Engineer: The target is a phasin domain-containing protein from Alphaproteobacteria: MDKKIADQLTELSQKMMDTVTTLQKINDRTVQDLAKQQLEAAENFIKSGSEQMKNMGNIKTVQDAVSNQAELASEVGKMILSNAQKSMEVLTRGQAELKNLIDQNIKELMERAKTGGK

The starting minibinder is: SAEELMDRMGKELPKALKEALKEAEKEGKNPVKVAADTFIPFLYALKDFIKKEDPGLGLKVFDRFLKVFDKEVRKYLKEVN

All structures and binding outcomes here are computed predictions, and none has been measured.

The first step is A36M+F62V. Binder A36 rests against target A113, and F62 against target V20. What happens?

Analyst: Predicted binding is much weaker, and the complex has no reliable pose. Methionine may crowd a tight spot, or valine may leave a gap. The start remains the parent, the best design so far, on which each step builds.

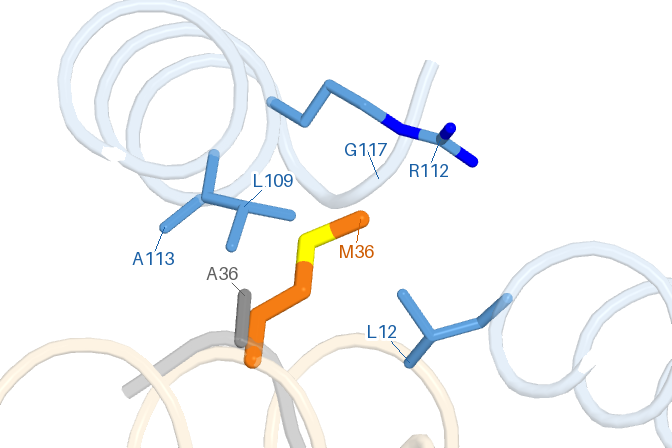
A36M near target L109, R112 and A113, with the old side chain gray, the new one orange and target residues blue. Here and below, any dashes link polar atoms that lie close in one sampled model; only those that persist from model to model count as bonds in the text.

Engineer: What about P55R+V73K? Binder P55 grazes target N27 and L98, while V73 touches target L9.

Analyst: This is expected to reduce affinity sharply, and the binder's placement becomes uncertain. A charged lysine is plausibly a poor partner for leucine, though R55 could also contribute.

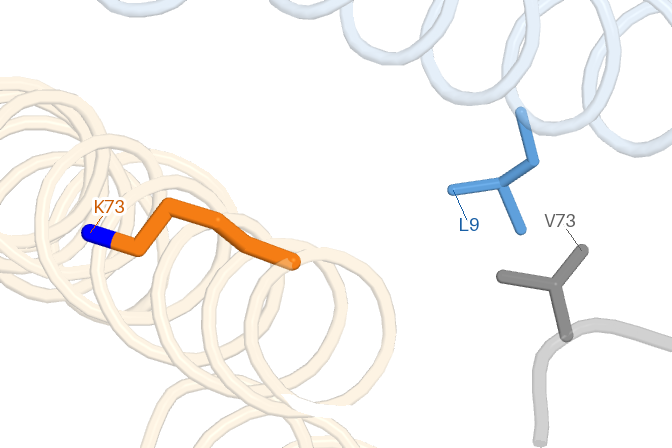
V73K beside target L9, with the variant laid onto the earlier pose.

Engineer: Next is A36L+Y76Q. Binder A36 meets target A113, and Y76 lies against target M1.

Analyst: The variant is predicted to bind far more weakly, with no dependable pose. Both larger residues at 36 have now fared badly, which hints at limited room, but each came with another replacement.

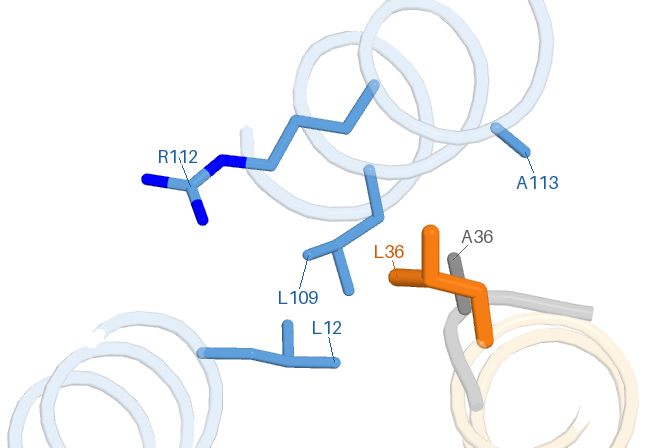
A36L near target L12, L109, R112 and A113.

Engineer: And P14E+L59I? Binder P14, in the first helix, has no consistent target contact. L59 touches target L23 and Q24.

Analyst: It is expected to hurt badly, and there is no trustworthy pose to explain why. Losing the proline might alter the binder's own shape, or isoleucine might fit differently.

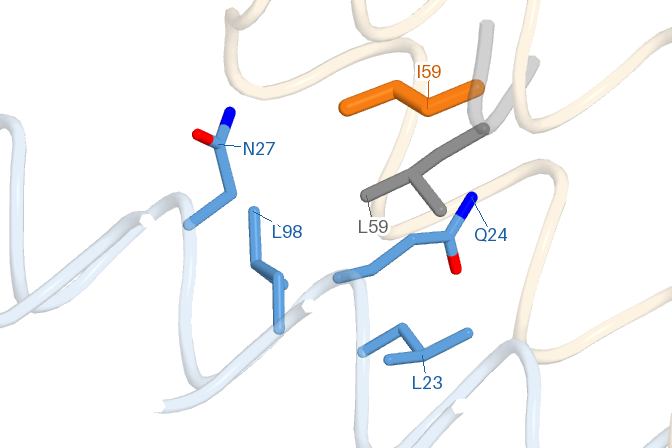
L59I near target L23, Q24 and N27, with the variant laid onto the earlier pose.

Engineer: How about Y44F+L66A? Binder Y44 lies against target I106 and M110, and L66 against target M16, M17 and V20.

Analyst: This design is predicted to bind more tightly and becomes the parent. F44 keeps both partners, while A66 keeps M16 and M17. Binder F62 gains target T19, and target L12 passes from binder F39 to F69. Dropping the hydroxyl may suit a greasy patch, and alanine may let the neighboring rings settle closer. Neither replacement can claim the gain alone.

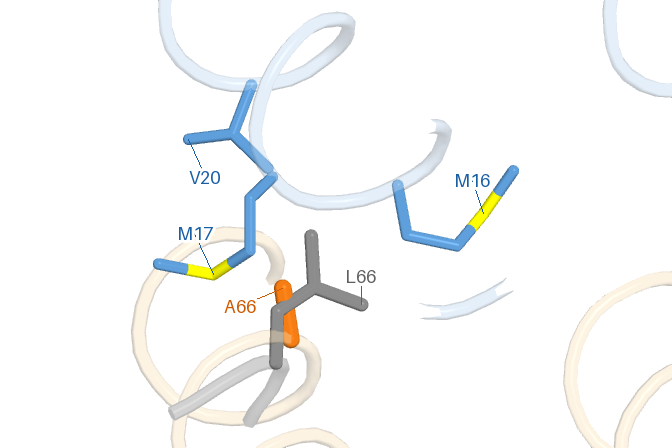
L66A beside target M16, M17 and V20.

Engineer: From that parent, take I50Y+D63E. Binder I50 touches target L98 and makes a backbone hydrogen bond to target Q95. D63 touches target V20.

Analyst: Predicted binding drops steeply, and no clear pose emerges. Tyrosine may be too bulky at 50, although the longer acid at 63 is also a suspect.

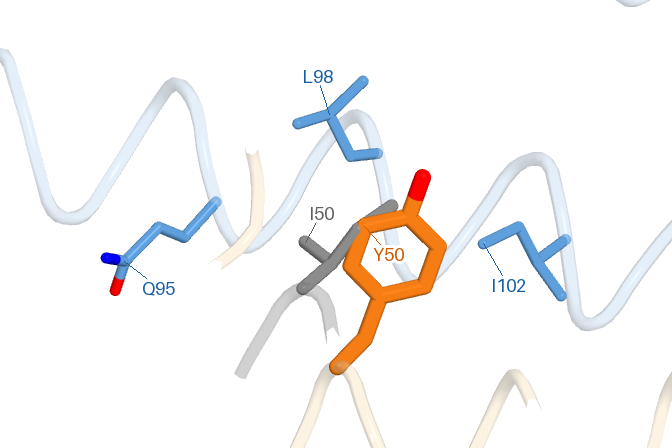
I50Y near target Q95, L98 and I102.

Engineer: Then P31L+F62Y? Binder P31 meets target I5 and L9, and F62 spans target M16, T19, V20 and L23.

Analyst: The pair is expected to reduce affinity greatly. L31 keeps its partners and adds target M1, while Y62 loses M16. A hydroxyl may be awkward in that largely nonpolar site, and leucine lacks the rigidity proline gives the start of the second helix.

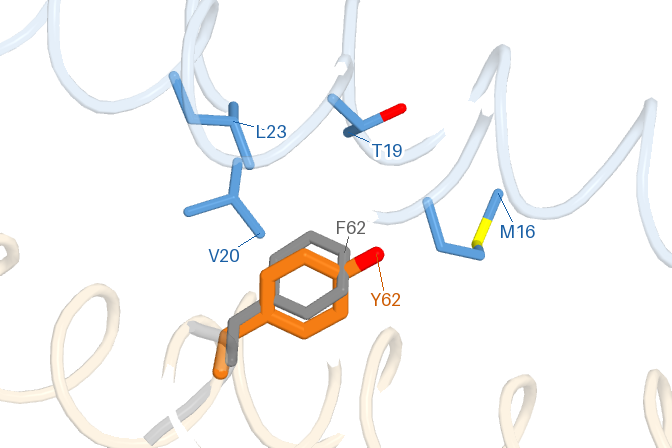
F62Y among target M16, T19, V20 and L23.

Engineer: Consider F62V+A66M. Binder F62 covers that same patch, and A66 touches target M16 and M17.

Analyst: Binding is predicted to be far weaker. V62 makes no lasting contact, and M66 touches only target V20. Binder P55, D63 and F69 also lose target L98, V20 and L12, respectively. Moving the bulk one helical turn along apparently cannot replace the ring at 62.

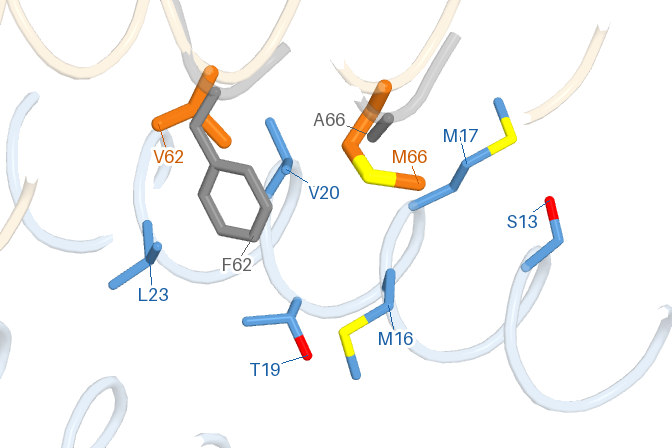
F62V+A66M near target M16, M17, T19, V20 and L23.

Engineer: What does F44R+I50F do? Binder F44 contacts target I106 and M110, and I50 contacts target Q95 and L98.

Analyst: It is expected to hurt considerably. R44 holds I106 but loses M110. F50 moves to target I102, giving up L98 and the backbone hydrogen bond. Charge probably suits the patch at 44 poorly, and both rings tried at 50 may be too large.

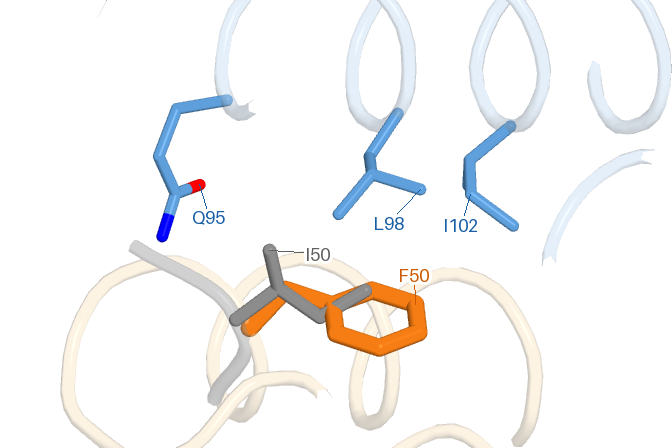
I50F near target Q95, L98 and I102.

Engineer: Now L59K+D70G. Binder L59 touches target L23, Q24 and N27. D70 hydrogen-bonds to target S13 and touches target M17.

Analyst: Predicted binding is much weaker, with the pose left unresolved. Lysine brings charge beside L23, while glycine cannot make the side-chain hydrogen bond and tends to loosen helices. Either could matter.

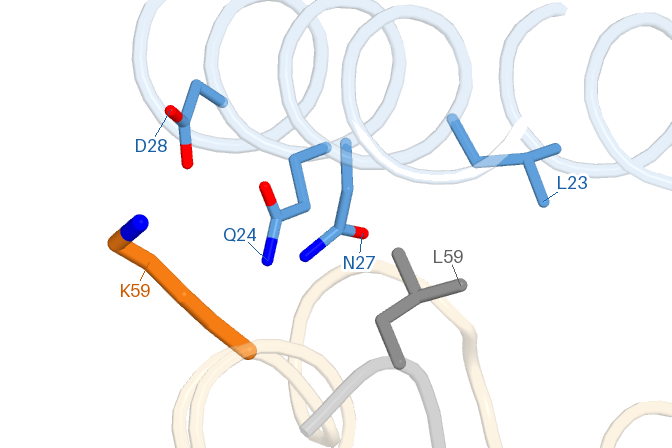
L59K near target L23, Q24 and N27, with the variant laid onto the earlier pose.

Engineer: And D54P+L59I? Binder D54 sits in a loop without regular target contact, and L59 meets target L23, Q24 and N27.

Analyst: This is expected to enhance affinity, so it becomes the parent. I59 keeps the same partners, P54 stays clear of the target, and binder P55 gains target N27. Proline may stiffen the turn into the third helix. L59I also appeared in a much poorer design with P14E, so its value may depend on context, or the other replacements may drive both outcomes.

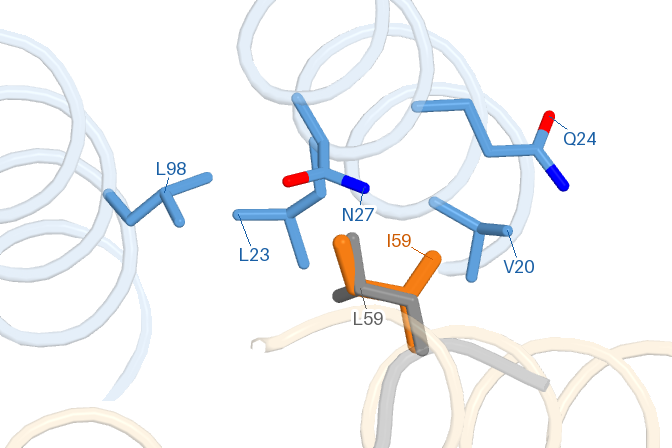
L59I near target L23, Q24, N27 and L98.

Engineer: On the new parent, what about P31K+K67Y? Binder P31 touches target I5 and L9, and K67 touches target M17.

Analyst: The variant is predicted to bind much more weakly. K31 trades L9 for target M1, and Y67 has no stable contact. Both departures from proline at 31 accompany large losses, suggesting that its compact, rigid ring is useful, though neither came alone.

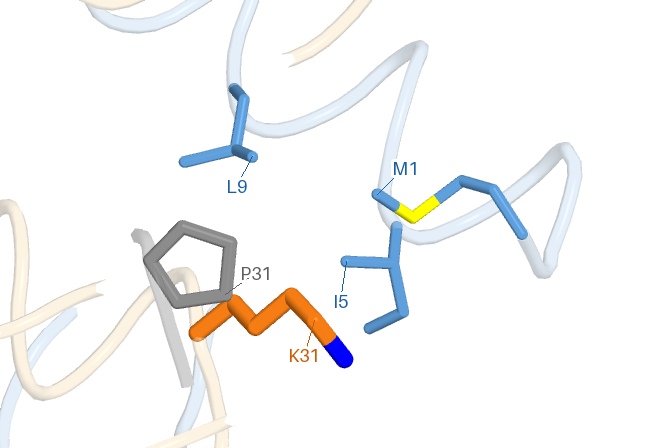
P31K near target M1, I5 and L9.

Engineer: Next comes K33A+K47E. Binder K33 rests on target A113. K47 touches target K99 and forms a salt bridge with target D103.

Analyst: A large fall in affinity is expected. A33 still touches A113, but E47, now against target I102, puts negative charge near D103. Turning attraction into repulsion is the likeliest cause. Binder N30 also loses its hydrogen bond to the backbone of target G116.

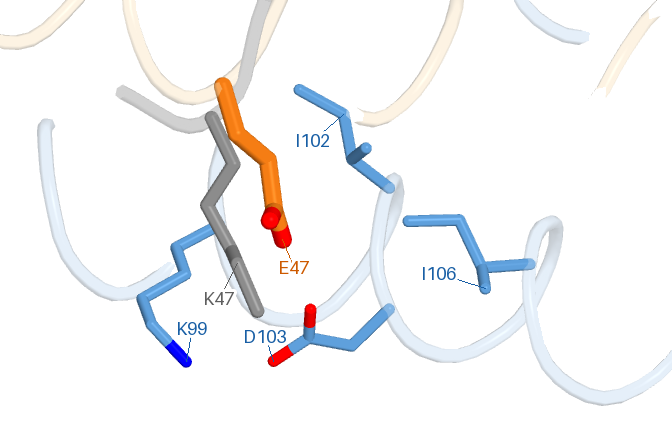
K47E near target K99, I102, D103 and I106.

Engineer: How does K33V+Y76Q fare? Binder K33 meets target A113, and Y76 lies against target M1 and L9.

Analyst: Predicted binding is weaker. V33 retains A113, but Q76 only brushes its partners, and binder P55 loses target N27. Glutamine probably covers these nonpolar residues less well than a ring, consistent with the earlier loss involving Y76Q.

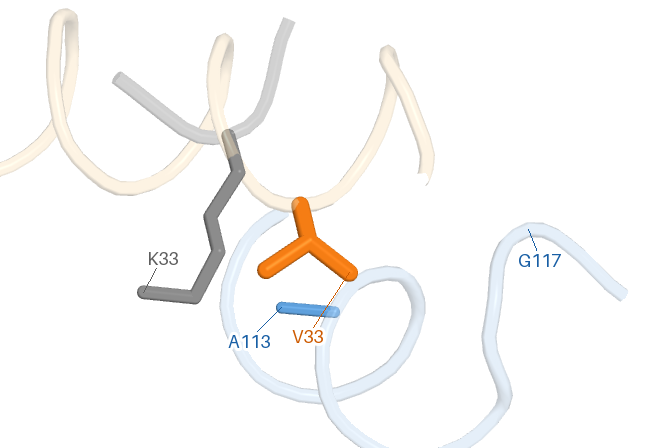
K33V near target A113 and G117.

Engineer: Take A66P+D70S. Binder A66 touches target M16, and D70 hydrogen-bonds to target S13.

Analyst: That is expected to hurt a great deal. P66 shifts to target M17 and V20, while S70 touches M17 and lacks the bond to S13. Binder I59 loses target L23, and F62 loses M16, despite new contacts around the helix's start. A mid-helix proline may distort this whole binding face.

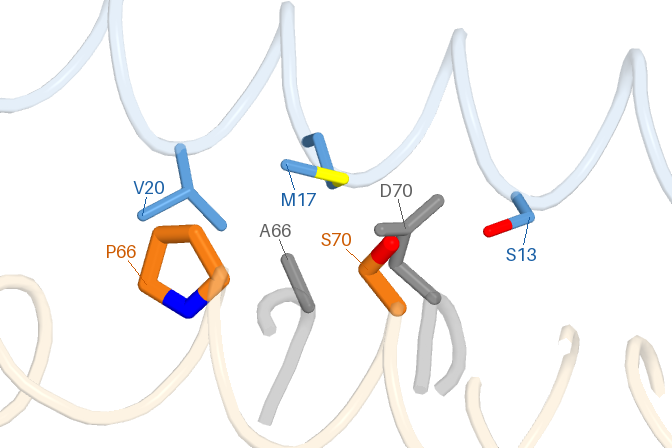
A66P+D70S near target S13, M17 and V20, with the old binder laid onto the new pose.

Engineer: What about I59L+D63L? Binder I59 contacts target L23, Q24 and N27, and D63 contacts target V20.

Analyst: The design is predicted to bind far more weakly. L59 swaps Q24 for target L98, and L63 still touches V20. Binder P55 moves from N27 and L98 to target Q95, and P31 loses target L9. The contacts don't readily explain so large a drop, and leucine served at 59 in earlier parents. Extra hydrophobicity beside V20 is no guarantee of a gain.

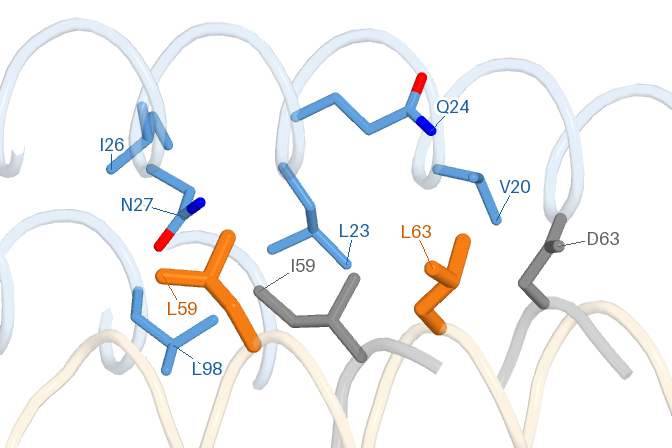
I59L+D63L near target V20, L23, Q24, N27 and L98.

Engineer: And K33L+L46Y? Binder K33 touches target A113, and L46 touches target I102.

Analyst: Affinity is expected to decline sharply. L33 moves to target G116, while Y46 keeps I102 and reaches target L23. Binder N30 loses G116, hydrogen bond included, and A36 loses target L109. The new side chains may nudge the second helix out of position.

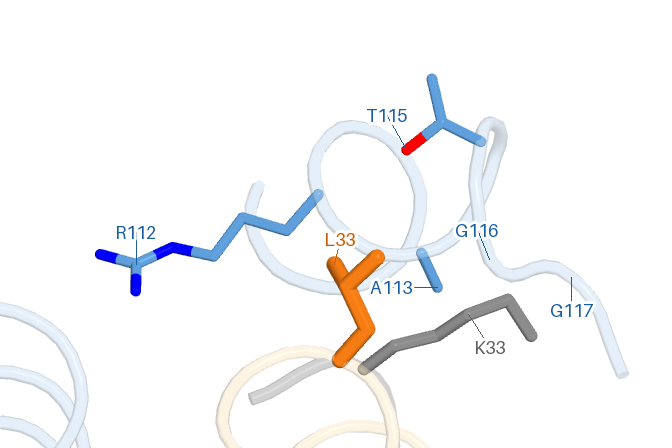
K33L near target R112, A113 and G116.

Engineer: Then A66T+F69V? Binder A66 meets target M16, and F69 spans target L9, L12 and S13.

Analyst: This one is predicted to bind more weakly. T66 adds target M17 and V20, but V69 falls out of steady contact and binder F62 loses M16. Valine seems too short to stand in for the ring, and threonine may crowd F62.

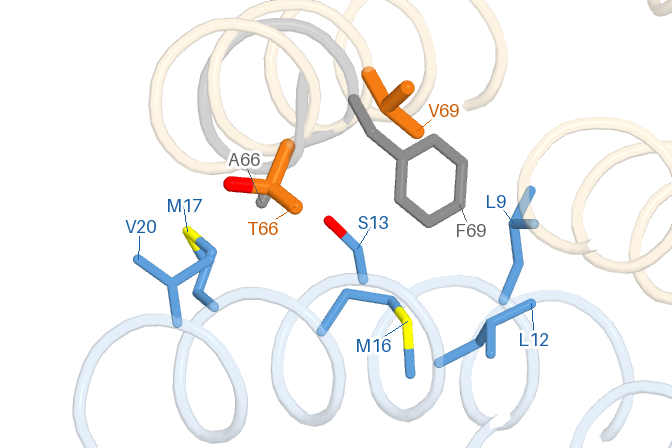
A66T+F69V near target L9, L12, S13, M16, M17 and V20.

Engineer: What of P55Q+V73A? Binder P55 touches target N27 and L98, and V73 touches target L9.

Analyst: Predicted binding is far weaker. Q55 only skims its surroundings, A73 still meets L9, and binder I59 loses target Q24. Proline may hold the start of the third helix in place. However, both replacements tried at 55 came with a change at 73, so the effects remain entangled.

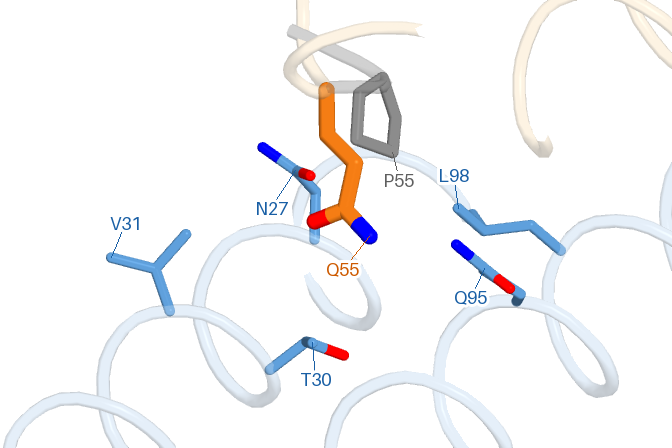
P55Q near target N27, T30, Q95 and L98.

Engineer: Which design is best overall?

Analyst: The one carrying Y44F+D54P+L59I+L66A. It is predicted to bind much more tightly than the start, with a confidently modelled interface: SAEELMDRMGKELPKALKEALKEAEKEGKNPVKVAADTFIPFLFALKDFIKKEPPGLGIKVFDRFAKVFDKEVRKYLKEVN

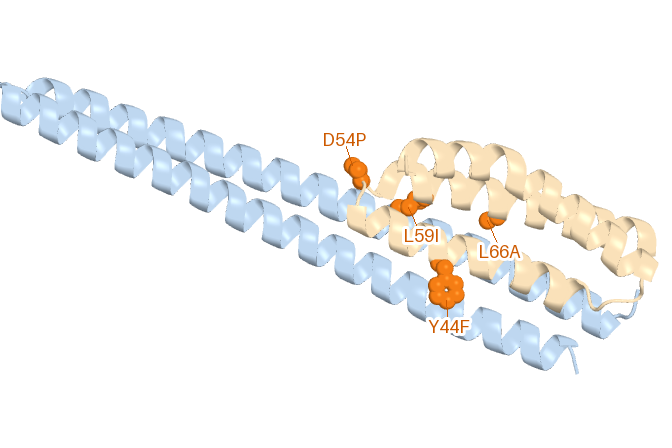
The final complex, with the target pale blue, the binder pale orange and side chains that differ from the start as orange spheres.

Engineer: So what does this target want from a binder?

Analyst: The predictions favor two largely nonpolar helical faces with closely matched side-chain sizes. Replacements always came in pairs, so each preference is an inference.

The binder's third helix follows the target's N-terminal helix. It favors phenylalanine at 62 over target M16, T19, V20 and L23, and at 69 over target L9, L12 and S13, with a small alanine between them at 66. Binder I59 beside target L23, V73 beside L9 and Y76 beside M1 extend that face.

The second helix mainly follows the target's C-terminal helix. It favors alanine at 36 against target L109 and A113, phenylalanine at 44 against target I106 and M110, and aliphatic residues at 46 and 50 against target I102 and L98. Binder I40 and L43 also contact this stretch but were never varied.

The polar anchors worth keeping are binder K47 with target D103, D70 with target S13, and N30 with the backbone of target G116. Prolines are favored at binder 31, 54 and 55, around the helix starts.

The predictions argue against extra bulk at binder 36, 46, 50 and 66, shrinking the rings at 62, 69 and 76, charge at 44, 59 and 73, an acid facing target D103, and proline in the middle of the third helix.